Interviewer: What surface does the binder cover on this target, an LppP/LprE family lipoprotein from Corynebacterium marinum?

Designer: It covers a patch of strands and the loops around them, rich in aromatic and aliphatic side chains. All structures and binding outcomes here come from computation, not measurement.

Interviewer: The target sequence is MRQVPSLEPPGEGWEFHGQSNYDPCADLSYALVWVTGSTHPLKQNQLIPFHRGEYLGVGLLEPQSMYVADADADSVRTRVIDFEAMERDEAPSAAAELYRSDLIFRWNGERVETAGKIPRQPVAGSILY

The starting binder, a 72-residue minibinder and our first reference, is MSASELLEALRQFDLEELRQDARIVSAFLQRMRDNGGADAARKSRRNPRIRRAFNRLLREGAEYQRLLRALQ

A model of the two together, with the target as the first chain:
Amino acid sequence: MRQVPSLEPPGEGWEFHGQSNYDPCADLSYALVWVTGSTHPLKQNQLIPFHRGEYLGVGLLEPQSMYVADADADSVRTRVIDFEAMERDEAPSAAAELYRSDLIFRWNGERVETAGKIPRQPVAGSILY
Amino acid sequence: MSASELLEALRQFDLEELRQDARIVSAFLQRMRDNGGADAARKSRRNPRIRRAFNRLLREGAEYQRLLRALQ
């Protein structure tokens, strides 16, 4: 039996490609997913955070073009392309690596906090729920 | 949307179903961690229960989280 994942949610589907450091003993671990069916010129991702193995919701309000550069037992450091700055500068997609910056997710003892710019969000350092 | 409308929308979420989806995803990730994860992408796409759980967490979990933020 075959499912058609890209047709089920309106406009968007999601695929897991194996990127995760899931650990039920860690204060923070993650799974990274790819958004499919998007017309965005750069591959986009969503992050699924876990606290000691428990799902916390999604890590981002909007999917971002990013990769995980580093992770330990209580933090995940991502490198996010600032697509807003690219659009403003009329930069080609080949220049995307010039627009990367850190976005760090960290367990603060109570919830996941973010540090760094999240493109198309009004306030840097938004706190996850 | 008013606070009472937000609370009603939140009450309509099936949190037990969302928790079950989260358990399916975390159990899969645990098995991948235990087994080295070489075929994880293919297994998740070929298993409709796992794939549905990922998709529901990403869709329904995000909406639940957005509603909670709107109450603040």

How do they meet?

Designer: The binder's second helix lies against target F16, Y22 and F50, while its fourth runs past target W14, Y55, V58 and L61.

Interviewer: Would the binder mutations L29N/R59E likely compromise its hold?

Designer: Yes, severely, by prediction. L29 nestles among target F16, Y22, A31 and F50, while R59 has no regular partner. The variant cannot be placed reliably, perhaps because polar asparagine suits that greasy pocket poorly.

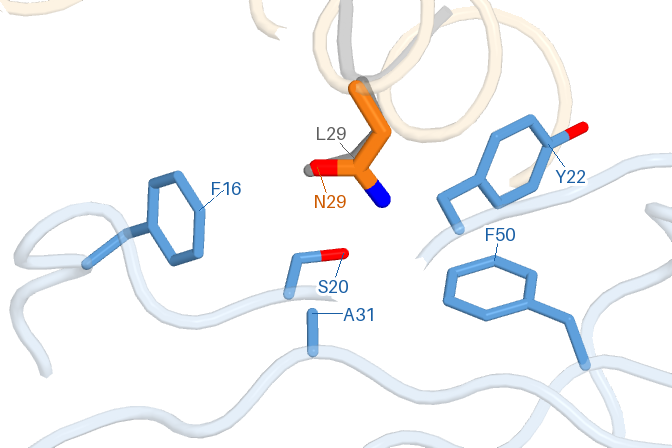
L29N, overlaid on the earlier pose near target F16, Y22, A31 and F50, with the old side chain gray, the new one orange and target residues blue. Each close-up shows one of several predicted models, with close polar atoms joined by dashes; the discussion ignores those that don't recur across predictions.

Interviewer: Would L29V/F54Y be worth keeping?

Designer: No, predicted binding declines sharply, and no dependable pose emerges. Valine may be too short for leucine's pocket, and tyrosine adds a hydroxyl where binder F54 meets nonpolar target F16, V33 and I48. Either could be responsible.

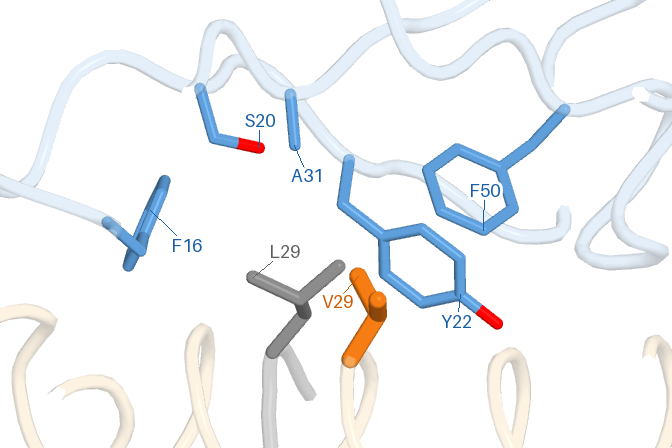
L29V with target F16, Y22, A31 and F50.

Interviewer: Might S44R/A62G/Q72L bind more poorly?

Designer: Yes, much poorer binding is expected. R44 gains a hydrogen bond to the target's W14 backbone, and position 72 stays free. But G62 gives up alanine's contact with target V58, the binder shifts, and its L57 loses a backbone hydrogen bond to target Y55. Glycine may loosen the fourth helix.

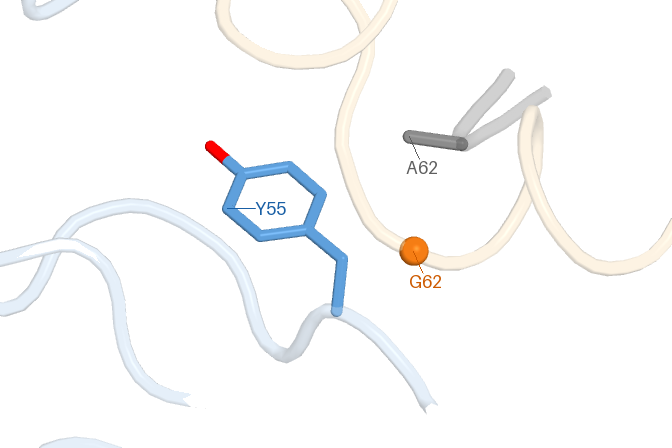
A62G near target Y55, with the old binder overlaid on the new pose.

Interviewer: Does R33E/R51H/L57Y bring stronger binding than the reference?

Designer: No, modelled binding weakens greatly, leaving the pose uncertain. R33E replaces a salt bridge to target D23 with like charges, and L57Y puts a larger ring against target Y55. R51 has no stable contact here. Repulsion and crowding are both plausible.

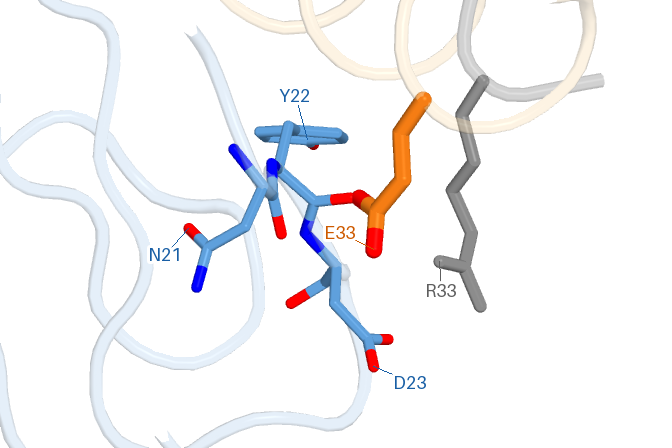
R33E, overlaid on the earlier pose beside target N21, Y22 and D23.

Interviewer: Does S26G/L58K gain or lose affinity?

Designer: It loses predicted affinity. G26 only grazes target Y22, which serine rests against. K58 leaves leucine's partners V33, Q46 and I48 for a salt bridge with target E8, and the binder shifts. The charge may favor a more exposed position, at a cost to contacts elsewhere.

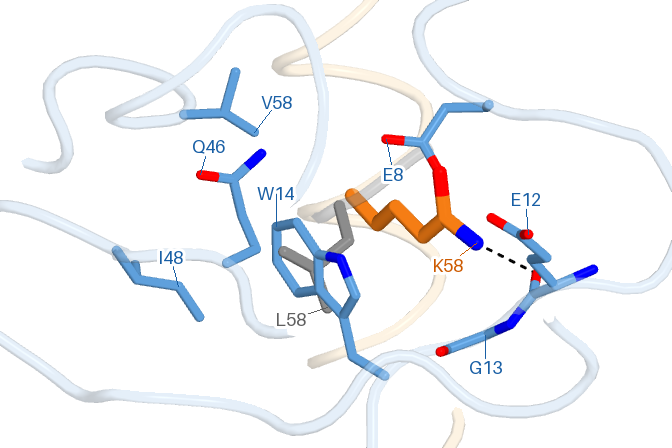
L58K with target E8, W14, Q46 and I48.

Interviewer: Would A22F/N55Y likely compromise the hold?

Designer: Yes, the predicted loss is large, with no trustworthy placement. Binder A22 sits against target Y55, and binder N55 hydrogen-bonds to the target's W14 backbone. Aromatic rings may be too bulky at either spot.

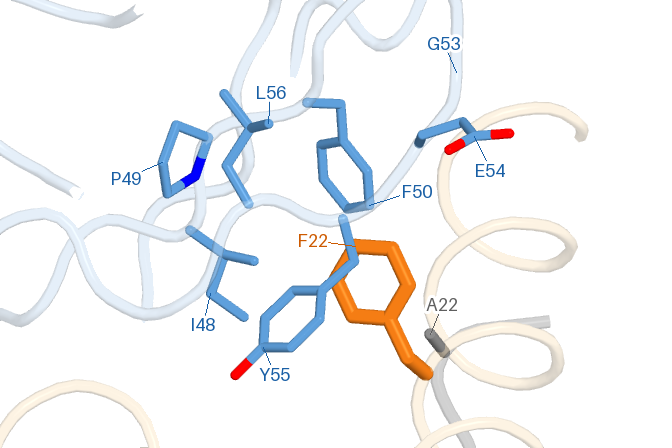
A22F, overlaid on the earlier pose near target F50, E54 and Y55.

Interviewer: Would M32A/L58F/R59L be worth adopting?

Designer: No, computed binding falls steeply. A32 loses methionine's contact with target F16, and L59 just brushes target E8 and W14. F58 keeps leucine's partners and adds target V58, but binder Q65 loses that same residue. The ring may crowd the site despite touching more of it.

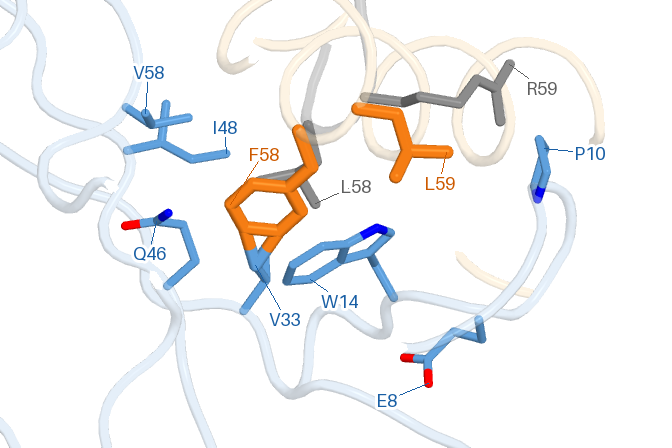
L58F/R59L with target E8, W14, V33, I48 and V58.

Interviewer: Might S44H/A62T bind more poorly?

Designer: No, it should bind better, and it becomes the reference. H44 lies against target E15 and F16, where serine only skims F16. T62 keeps the contact with target V58, and binder N55 gains a hydrogen bond to the target's E12 backbone. Either mutation may be improving the fit.

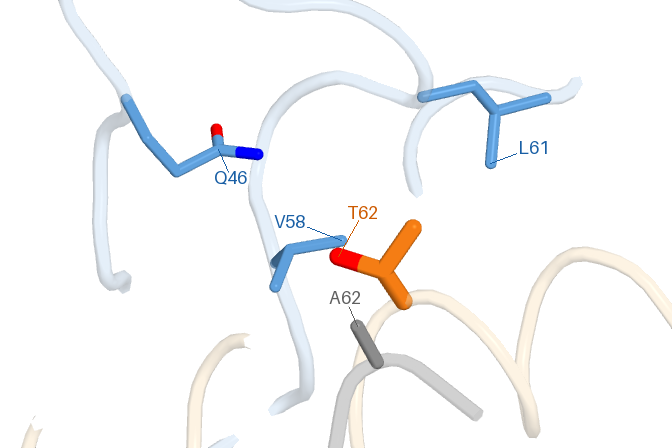
A62T with target Q46, V58 and L61.

Interviewer: Does G37P/L58A bring stronger binding?

Designer: Yes, stronger binding is predicted, and both mutations carry forward. Position 37 is off the interface before and after. A58 retains only target W14 among leucine's partners, yet binder T62 now hydrogen-bonds to target Q46. A smaller side chain may let the helix settle, which would fit the lysine and phenylalanine results, though proline could also help by stiffening the binder.

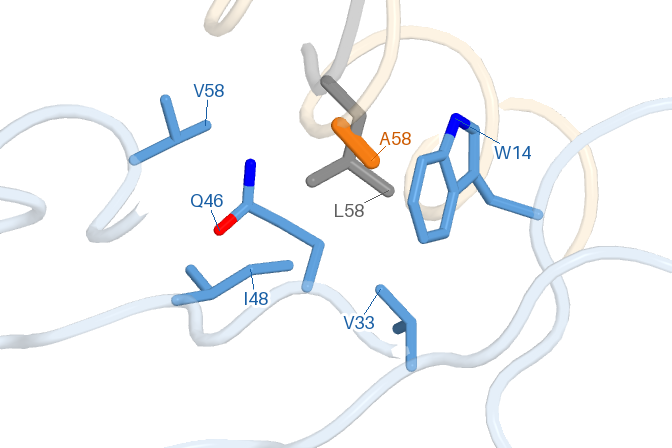
L58A with target W14, V33, Q46 and I48.

Interviewer: Does V25H/L68I gain or lose affinity?

Designer: It loses a great deal of predicted affinity, and its position is unresolved. Binder V25 lightly touches target F50, and L68 leans on target Y129. Histidine may be too large and polar there, while isoleucine branches near the backbone and suits a helix less well.

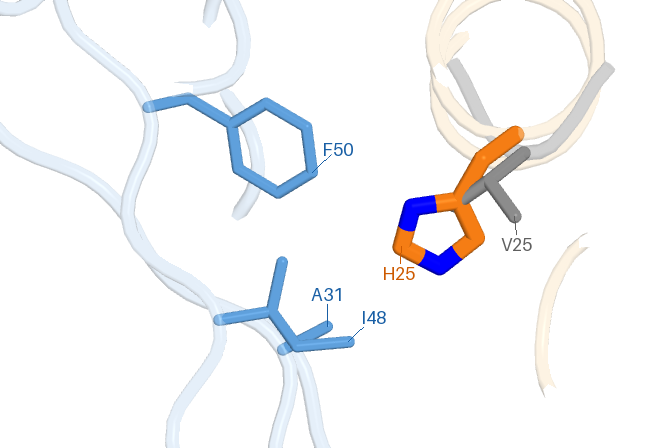
V25H with target A31, I48 and F50.

Interviewer: Would F13V/T62S likely compromise the hold?

Designer: Yes, the modelled hold weakens. Position 13 stays off the target, and S62 keeps the hydrogen bond to target Q46, so the contacts don't explain it. Threonine's methyl group or the binder's internal packing might matter.

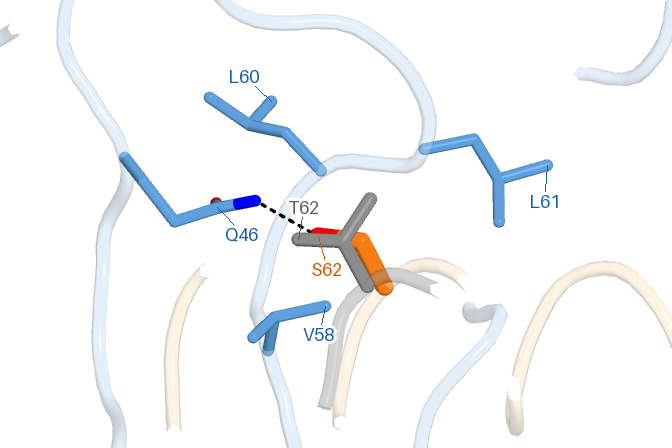
T62S with target Q46, V58 and L61.

Interviewer: Would S26E/Q72K be worth keeping?

Designer: Not especially; predicted binding hardly changes, so the reference stays. E26 keeps target Y22, reaches F50 and E54, and hydrogen-bonds to the Y55 backbone. K72 goes from no contact to grazing target L128. Burying some of glutamate's charge may offset the added contacts.

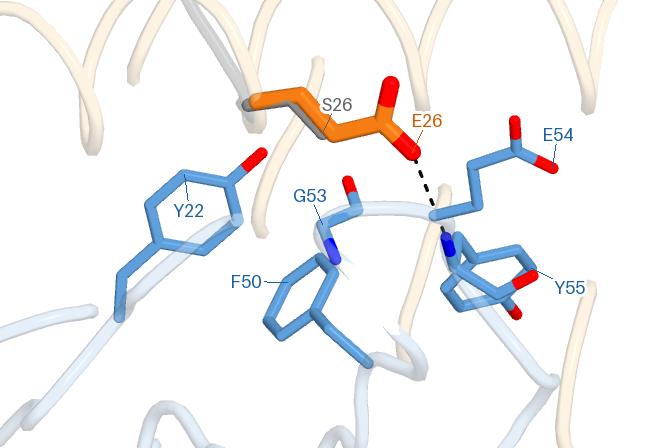
S26E with target Y22, F50, E54 and Y55.

Interviewer: Might S2T/F13I/Y64R bind more poorly?

Designer: No, better binding is expected, and this becomes the reference. Positions 2 and 13 remain off the interface. Unlike the tyrosine, R64 lies against target Y129, as arginine's flat, charged end often does with rings. Binder Q65 and L68 also engage target L128. A firmer grip on the target's tail may explain the gain, though no mutation is tested alone.

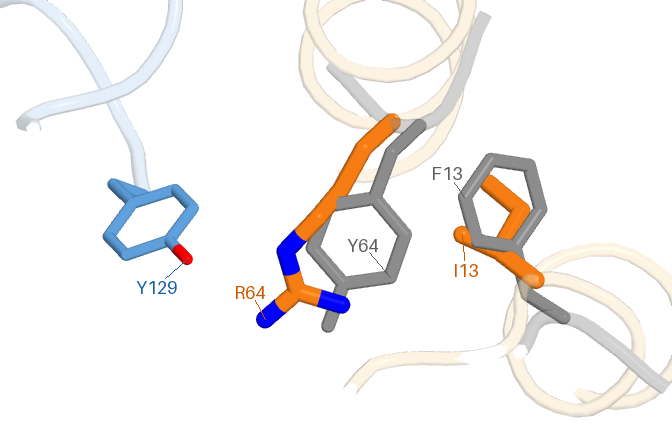
Y64R/F13I with target Y129.

Interviewer: Does L29M/R51Q bring stronger binding?

Designer: No, computed binding weakens. M29 keeps target F16 and Y22 but loses F50. R51, by now lying against target V4 and L7, gives way to a glutamine that hydrogen-bonds to the F16 backbone. Leucine's shape may fit best, in line with the asparagine and valine results, but each came with a second mutation.

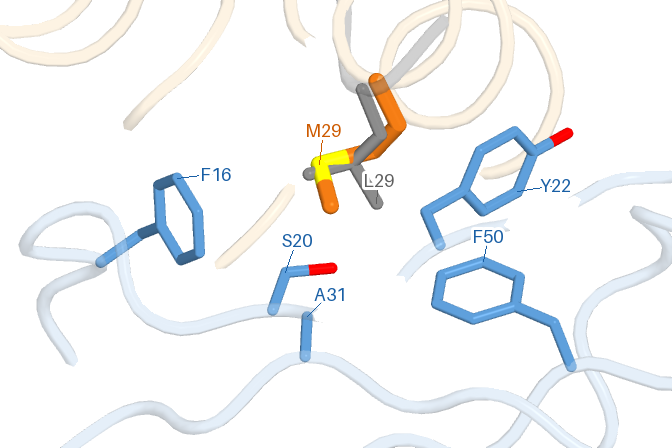
L29M with target F16, Y22 and F50.

Interviewer: Does S26E/Q30R/N55S gain or lose affinity?

Designer: Neither; predicted affinity is about the same, and the reference stays. E26 trades serine's hydrogen bond with the target's G53 backbone for one with Y55. R30 touches target P24 as glutamine does. S55 preserves the bond to the W14 backbone and adds one to target E8. These look like roughly even exchanges.

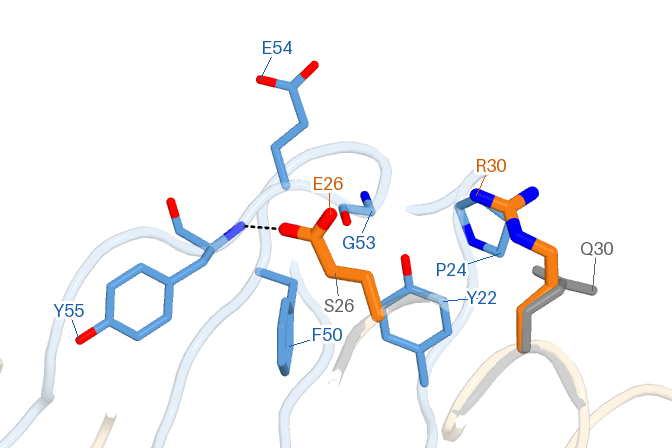
S26E/Q30R with target Y22, P24, G53 and Y55.

Interviewer: Would M32S/R33A likely compromise the hold?

Designer: Unlikely; the predicted hold is much the same, and the reference stays. The contact with target F16 and the salt bridge to D23 both vanish, while binder Q30, P37 and A41 pick up target Y22, G18 and H17. Those may compensate, or the lost contacts may contribute little.

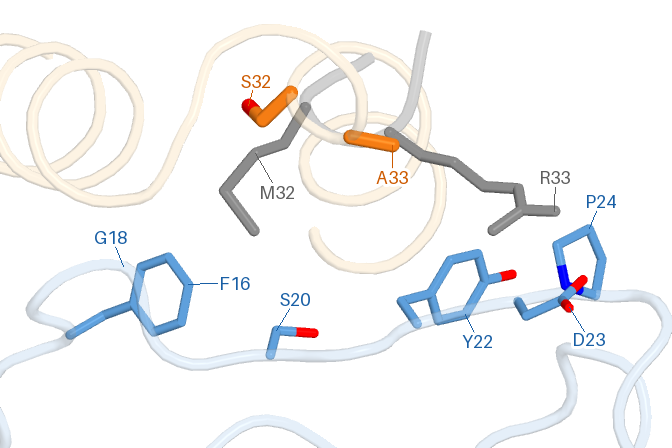
M32S/R33A with target F16, Y22 and D23.

Interviewer: Would R33S/G61E/R66I be worth adopting?

Designer: No, predicted binding drops heavily. S33 loses target D23, though alanine's result suggests that loss is tolerable. E61 presses a charged side chain against target Y55, G57 and V58, where glycine makes only light contact. I66 still touches target L61 but loses arginine's hydrogen bond to its backbone and the salt bridge to E62. These last two mutations are the likelier causes.

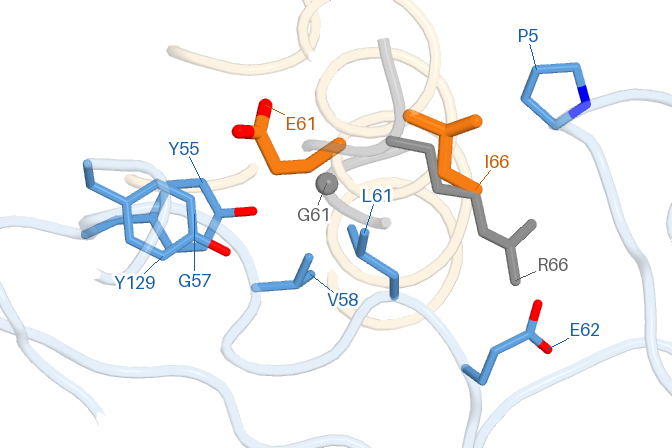
G61E/R66I with target Y55, V58, L61 and E62.

Interviewer: Which design is best overall?

Designer: The one carrying S2T/F13I/G37P/S44H/L58A/A62T/Y64R. It is predicted to bind far better than the start, with a confidently modelled interface.

Its sequence is MTASELLEALRQIDLEELRQDARIVSAFLQRMRDNGPADAARKHRRNPRIRRAFNRLAREGTERQRLLRALQ

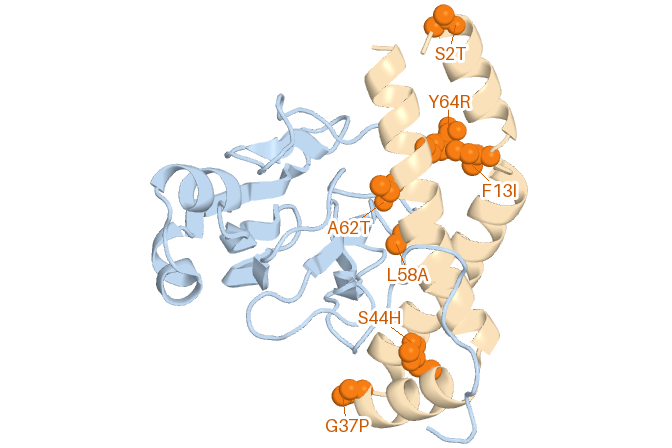
The final complex, with the target pale blue, the binder pale orange and side chains that differ from the start as orange spheres.

Interviewer: What does this target want from a binder?

Designer: Mutations come in groups, so single positions are judged by inference. The predictions favor nonpolar binder residues on the aromatic patch: L29 among target F16, Y22 and F50, F28 and F54 against F16, and A22 and L57 against Y55. Along the fourth helix they favor a small polar residue at 55 bonding to the target's W14 backbone, small residues at 58 and 61, and threonine at 62 facing target Q46. Binder R66 pairs with target E62, while R64, Q65 and L68 hold the tail at L128 and Y129.

Binder positions 26, 30, 32 and 33 accept some substitutions. The predictions argue against replacing L29, adding bulk at 22, 25, 55, 58 or 61, putting glycine at 26 or 62, and facing target D23 with a negative charge.